# Mutations at a nanobody interface with a salmonid condensin subunit

A glutamate at the end of a helix, ringed by polar binder side chains and lying beside a hydrophobic patch, was the most distinctive residue of this site. The target was a condensin complex subunit 1 C-terminal domain-containing protein from Salmoninae, possibly a single domain of it, and the binder was a nanobody. All structures and effects on binding were computed predictions, not measurements.

Target sequence: MYACGAHDLGLNFINELIVRFCHCPKWVGRQAFAFICQAIVEEDCMPMDQFAQHLLPSLLSLSSDPVANVRVLVAKALRQSVMEKAYFKEPGSAYSDELEETVMALQADKDRDSHGISSDA

Starting nanobody: DVQLVESGGGVVQPGGSLRLSCVASGYSVADSLTGWYRQAPGKEREKVAHIFFLGPTIYADSAKGRFTISRDESKNTVYLQMNSLRPEDTAAYYCRAIDFVGLGPYWGQGTLVTVSS

Numbering ran sequentially along each chain and followed no antibody scheme. The target's Glu43 formed hydrogen bonds with the binder's Tyr37 and His50 and a salt bridge with its Arg96, while the target's Asp44 paired with the binder's Lys47. The binder's CDR2 and CDR3 covered the hydrophobic patch. Each step was made on the baseline, the best design up to that point.

## Step 1: Phe52Leu

The binder's Phe52, in CDR2, rested against the target's Leu9, Phe13, Ile40 and Cys45. Phe52Leu probably left the binder holding the target less tightly, and Phe52 was kept. The variant could not be placed with confidence. Leucine may have been too small to span a patch that the flat ring covered.

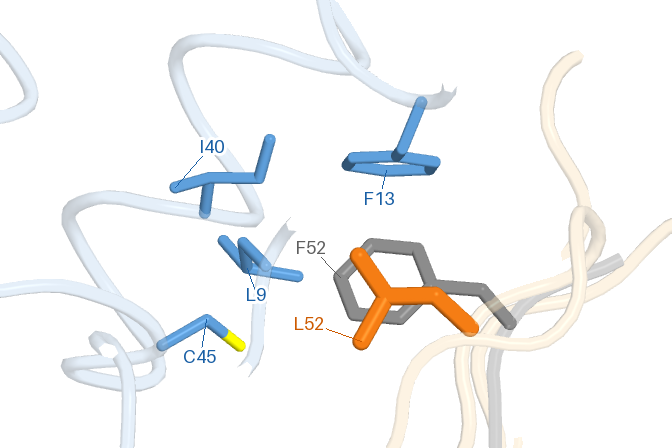
Phe52Leu is shown with the old side chain in gray, the new one in orange and the target's Leu9, Phe13, Ile40 and Cys45 in blue. Only one of the repeated predictions is pictured each time, with dashes for its possible hydrogen bonds; the discussion ignores those that don't recur across predictions.

## Step 2: Leu33Thr

In CDR1, the binder's Leu33 touched the target's Ala39 and Glu43. The predicted affinity of Leu33Thr sank below the baseline, so leucine stayed. No reliable pose emerged, but the shorter, more polar threonine plausibly failed to fill the space over Ala39.

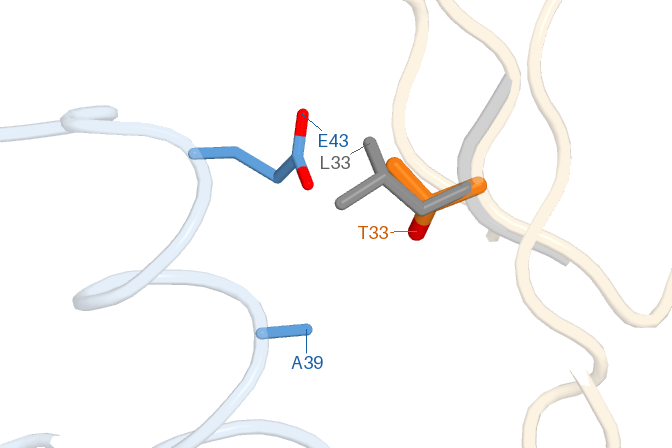
Leu33Thr is overlaid on the earlier design's pose, beside the target's Ala39 and Glu43.

## Step 3: Ile98Phe

The binder's Ile98, in CDR3, lay against the target's Phe35 and Glu43. With Ile98Phe built in, the target was expected to find the binder a tighter partner, and this variant became the baseline. Phe98 contacted the target's Phe35 and Ala39, and the binder's Phe53 gained a contact with the target's Phe13. Alanine's small side chain likely left room on the helix face for a broad ring.

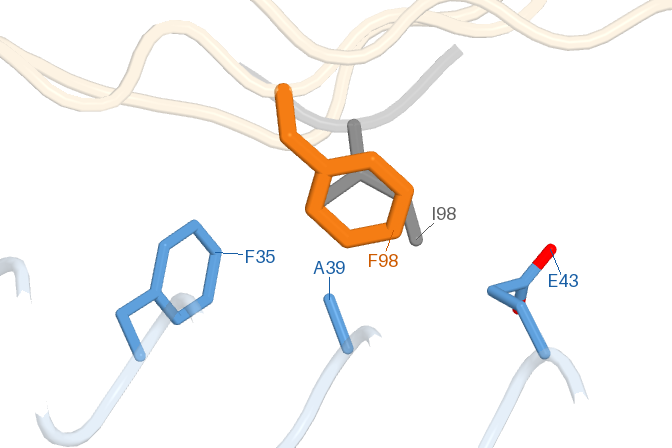
Ile98Phe is shown with the target's Phe35, Ala39 and Glu43.

## Step 4: Ile58Phe

The binder's Ile58, in CDR2, met the target's loop residues Leu9 and Cys45. Set against the baseline, the computed affinity of Ile58Phe came out behind, and the mutation was dropped. Its binding geometry was uncertain. The ring may have been too bulky for the space between these loops.

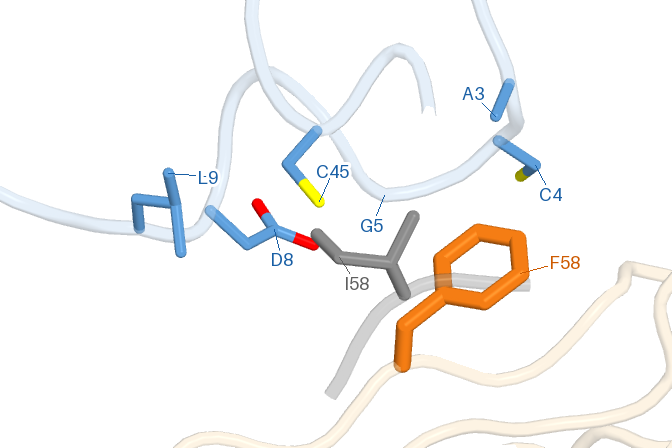
Ile58Phe is shown near the target's Cys4, Asp8, Leu9 and Cys45.

## Step 5: Ile58Val and Leu103Tyr

This step shortened the binder's Ile58, which touched the target's Leu9 and Cys45, and replaced Leu103 in CDR3, which had no consistent target contact. Together, the mutations were predicted to improve binding, and both entered the baseline.

The pose shifted. Val58 kept the isoleucine's contacts and added the target's Ala6 and His7, while Tyr103 leaned on the target's Phe35 and hydrogen-bonded to its Gln31. Valine may have let the target loop approach, and tyrosine may have extended the interface, but neither was tested alone.

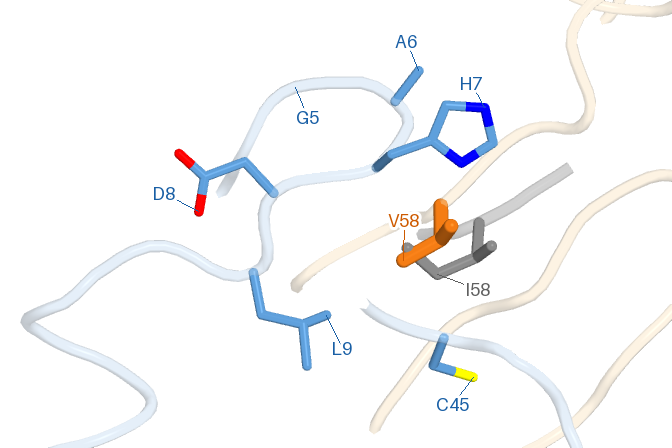
Ile58Val is shown with the target's Ala6, His7, Leu9 and Cys45.

## Step 6: Phe53Val

The binder's Phe53, in CDR2, sat among the target's Phe13, Leu17, Phe21 and Ile36. For Phe53Val, the prediction was a large regression from the baseline, and it was discarded. No dependable pose was found. Valine presumably could not reach far enough into this hydrophobic cluster.

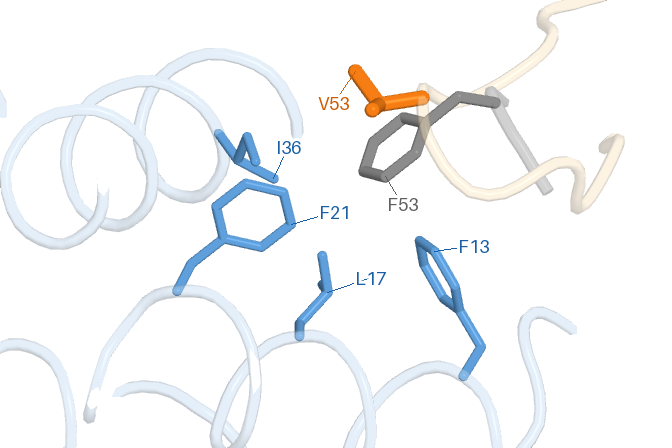
Phe53Val is shown with the target's Phe13, Leu17, Phe21 and Ile36.

## Step 7: Tyr59Pro

The backbone of the binder's Tyr59, in CDR2, formed a hydrogen bond with the backbone of the target's Ala6. Tyr59Pro probably left the binder gripping the target far less tightly, so tyrosine remained. The variant's placement was unresolved. Proline lacks an amide hydrogen and restricts the main chain, either of which could have disrupted that bond.

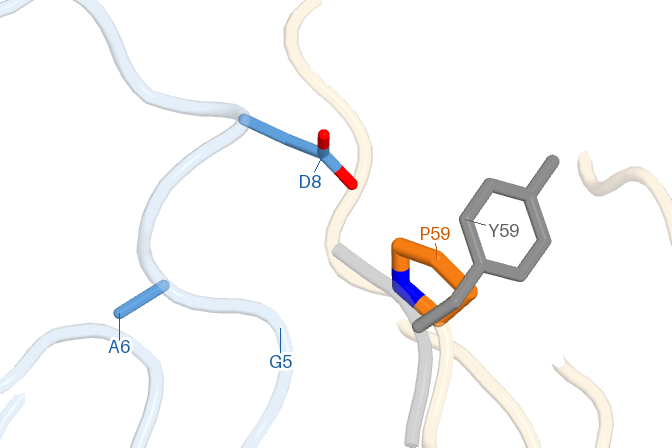
Tyr59Pro is shown beside the target's Gly5, Ala6 and Asp8.

## Step 8: Thr57Lys

The binder's Thr57, in CDR2, only grazed the target's Cys4 and Gly5. The modelled affinity of Thr57Lys fell below the baseline, which was retained. Lys57 brushed the target's Asp8 without forming a salt bridge. Threonine's branched side chain favors an extended backbone, so its loss may have loosened CDR2.

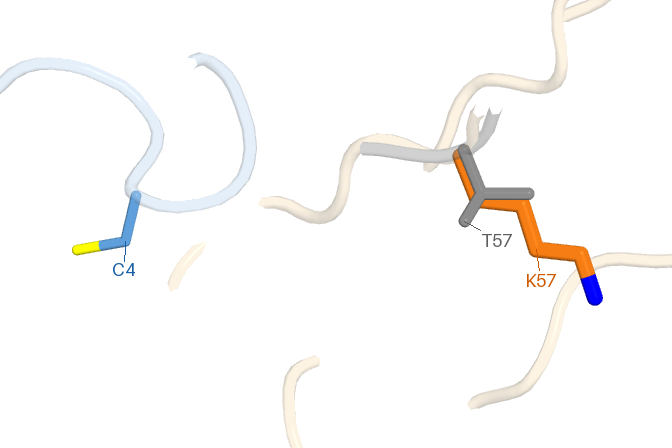
Thr57Lys is shown near the target's Cys4.

## Step 9: Thr57Ser

The same Thr57, lightly touching the target's Cys4 and Gly5, was next stripped of its methyl group. With Thr57Ser, the target was predicted to find the binder a much looser partner, and threonine was again kept. Ser57 made no lasting contact, the pose moved, and the binder's Phe100 lost its contact with the target's Ala39. Since lysine and serine both lack threonine's branch, a role in shaping the loop seemed plausible, though the contacts did not explain so large an effect.

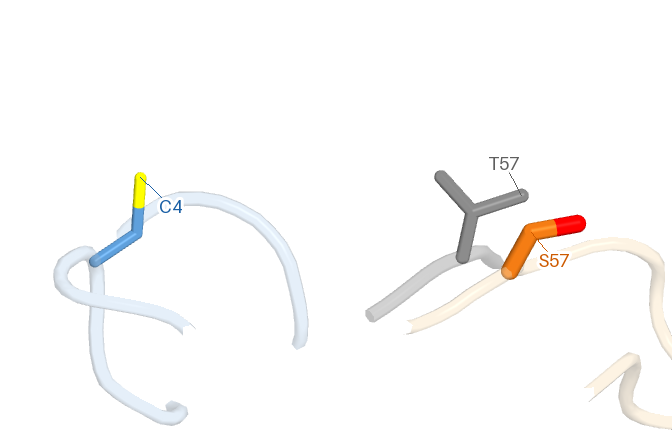
Thr57Ser is shown near the target's Cys4.

## Step 10: Phe52Ile

The binder's Phe52 still bridged the target's Leu9, Phe13, Ile40 and Cys45. The predicted affinity of Phe52Ile came out far behind the baseline, and it was not adopted. Ile52 kept Phe13 and Cys45 but lost Leu9 and Ile40. Together with the leucine result, this suggested that the position needed the ring's breadth as well as its hydrophobicity.

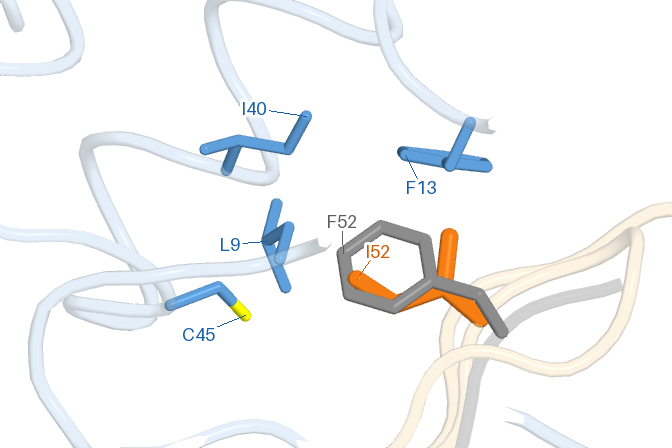
Phe52Ile is shown with the target's Leu9, Phe13, Ile40 and Cys45.

## Step 11: Leu54Asp

The binder's Leu54, in CDR2, lay over the target's Phe13 and Glu16. Leu54Asp was computed to weaken binding greatly and was set aside. The variant had no trustworthy pose. Aspartate would have removed nonpolar cover from Phe13 and brought a negative charge near Glu16, a likely source of repulsion.

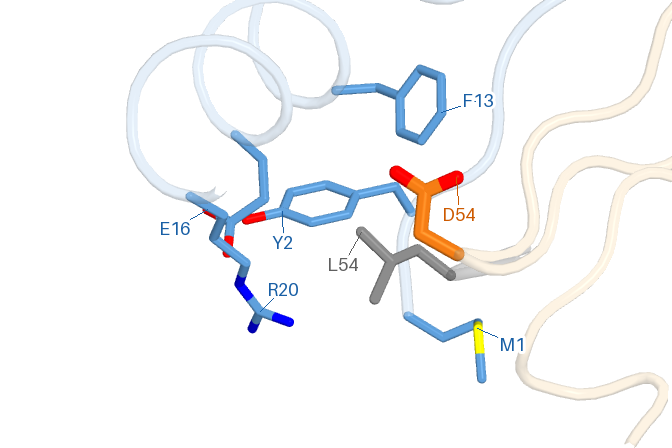
Leu54Asp is overlaid on the earlier design's pose, near the target's Phe13, Glu16 and Arg20.

## Step 12: Phe53Arg and Val58Leu

The binder's Phe53 contacted the target's Phe13, Leu17, Phe21 and Ile36, and its Val58 contacted Ala6, His7, Leu9 and Cys45. The double mutant was predicted to be a steep regression from the baseline, and neither mutation was carried forward. No convincing pose was obtained. Arginine may have placed a charge in a hydrophobic cluster, and leucine may have crowded the target loop, but their effects could not be separated.

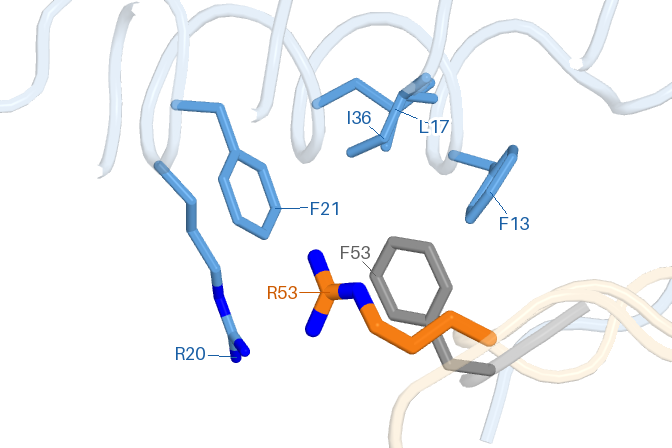
Phe53Arg is overlaid on the earlier design's pose, among the target's Phe13, Leu17, Arg20, Phe21 and Ile36.

## Step 13: Phe98Ile

This mutation restored the starting residue at the binder's position 98, where phenylalanine now touched the target's Phe35, Ala39 and Glu43. Phe98Ile probably left the binder attached much less tightly, so Phe98 stayed. The pose changed, and Ile98 reached only Ala39. The ring was thus preferred in both backgrounds, likely because it covered more of the helix.

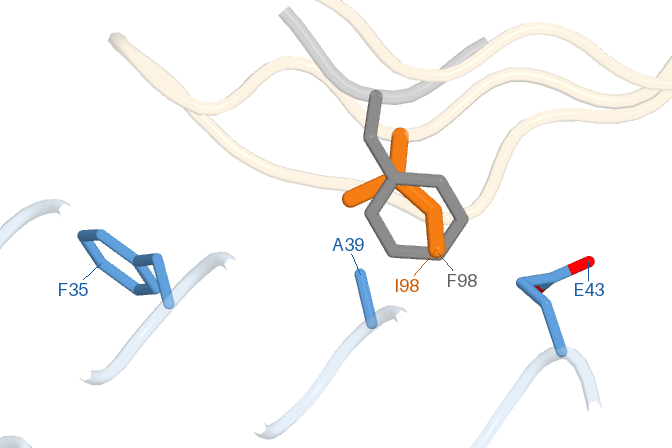
Phe98Ile is shown with the target's Phe35, Ala39 and Glu43.

## Step 14: Phe100Tyr

The binder's Phe100, in CDR3, pressed against the target's Phe35, Ile36 and Ala39. The expected affinity of Phe100Tyr dropped far below the baseline, and it was rejected. Its pose was uncertain. The added hydroxyl may have lacked room or a hydrogen-bond partner on this nonpolar surface.

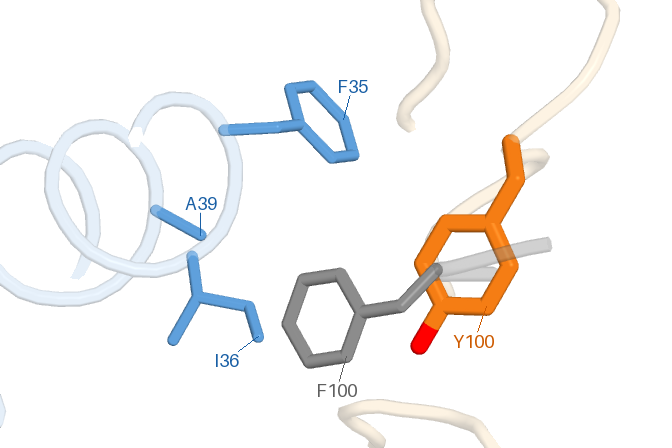
Phe100Tyr is overlaid on the earlier design's pose, beside the target's Phe35, Ile36 and Ala39.

## Step 15: Pro56Ile

The binder's Pro56, in CDR2, touched the target's Tyr2 and Phe13. With Pro56Ile in place, the target was expected to find the binder a far looser partner, so proline was retained. The variant could not be positioned reliably. Proline may have both fitted against the aromatic rings and held the turn that presented the binder's Phe53 and Leu54.

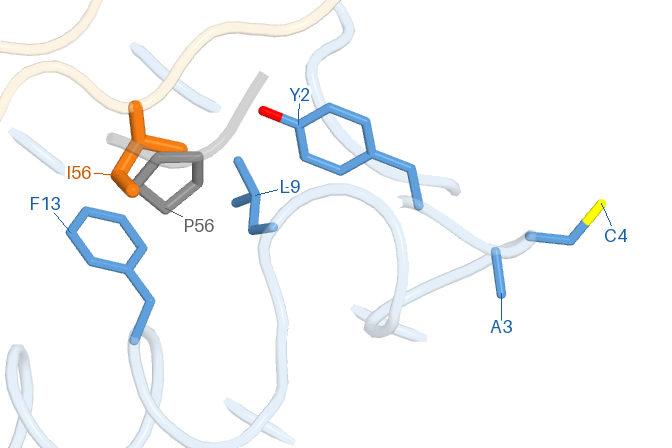
Pro56Ile is shown near the target's Tyr2, Leu9 and Phe13.

## Step 16: His50Glu

The binder's His50, in CDR2, hydrogen-bonded to the target's Glu43 and rested on Glu43 and Cys45. The computed affinity of His50Glu came out far behind the baseline, which stood unchanged. No well-defined pose resulted. The mutation probably exchanged a hydrogen-bond donor for a carboxylate that repelled Glu43.

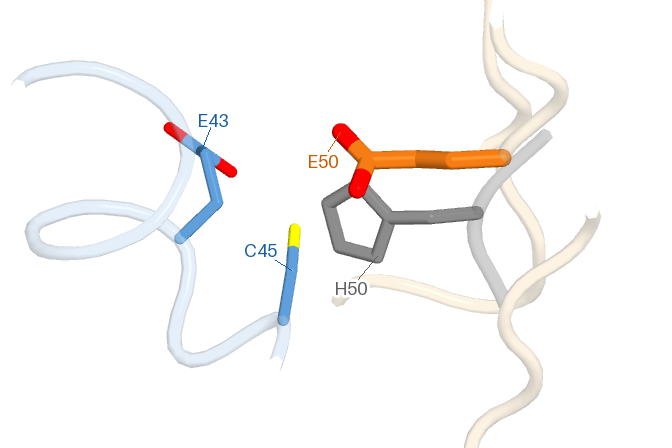
His50Glu is shown with the target's Glu43 and Cys45.

## Step 17: Pro105Ser

The binder's Pro105, in CDR3, made no persistent contact with the target. Pro105Ser was predicted to improve binding greatly and became the baseline. Ser105 also stayed clear of the target, and the binder's Arg96 lost its packing against the target's Glu43 while keeping the salt bridge. The contacts did not account for the gain, though a freer backbone may have helped CDR3 settle.

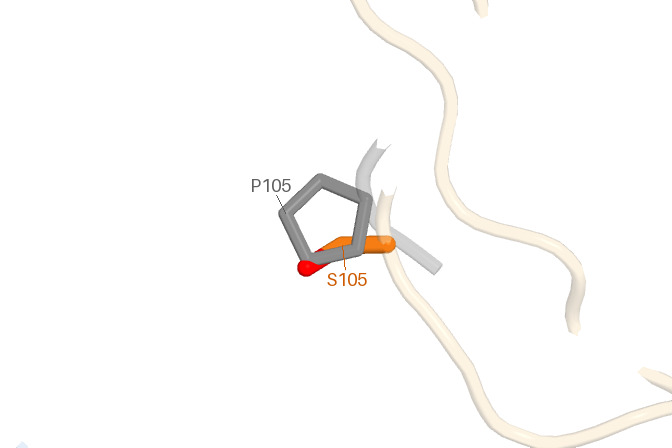
Pro105Ser is shown with no target residue close enough to be drawn.

## The final design

The best design carried Ile58Val, Ile98Phe, Leu103Tyr and Pro105Ser. It was predicted to bind far better than the starting nanobody, with moderate confidence in the modelled interface. In this model, the binder's Val58 lay against the target's Asp8 and Leu9. Its Tyr103 contacted the target's Phe35 and Leu73, without the earlier hydrogen bond to Gln31.

Final nanobody: DVQLVESGGGVVQPGGSLRLSCVASGYSVADSLTGWYRQAPGKEREKVAHIFFLGPTVYADSAKGRFTISRDESKNTVYLQMNSLRPEDTAAYYCRAFDFVGYGSYWGQGTLVTVSS

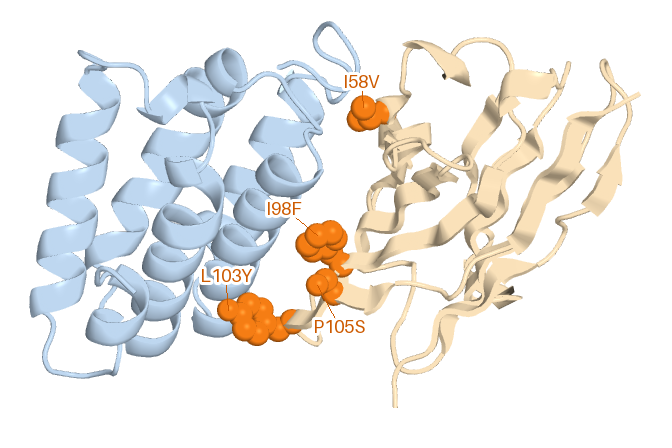
The final complex is shown with the target in pale blue, the binder in pale orange and the side chains that differ from the start as orange spheres.

## What the predictions favored

The predictions favored phenylalanine at binder positions 52, 53, 98 and 100. Phe52 and Phe53 covered the target's hydrophobic patch around Phe13, while Phe98 and Phe100 covered the helix face bearing Phe35 and Ala39. Smaller aliphatic residues were disfavored at 52, 53 and 98, as was an added hydroxyl at 100. At the margins, leucine was preferred to threonine at binder position 33 and to aspartate at 54.

The target's Glu43 and Asp44 were met by hydrogen-bond donors and positive charges from the binder's Tyr37, Lys47, His50 and Arg96. Of these, only His50 was varied, and that result argued against placing an acid beside Glu43.

Along the target's N-terminal segment, the predictions favored keeping the binder's Pro56, Thr57 and Tyr59, and avoiding phenylalanine at 58. Val58 and Tyr103 were supported only as a pair. Proline was disfavored at binder position 59, where the backbone bonded to the target, and at 105, where serine was strongly preferred despite making no direct contact.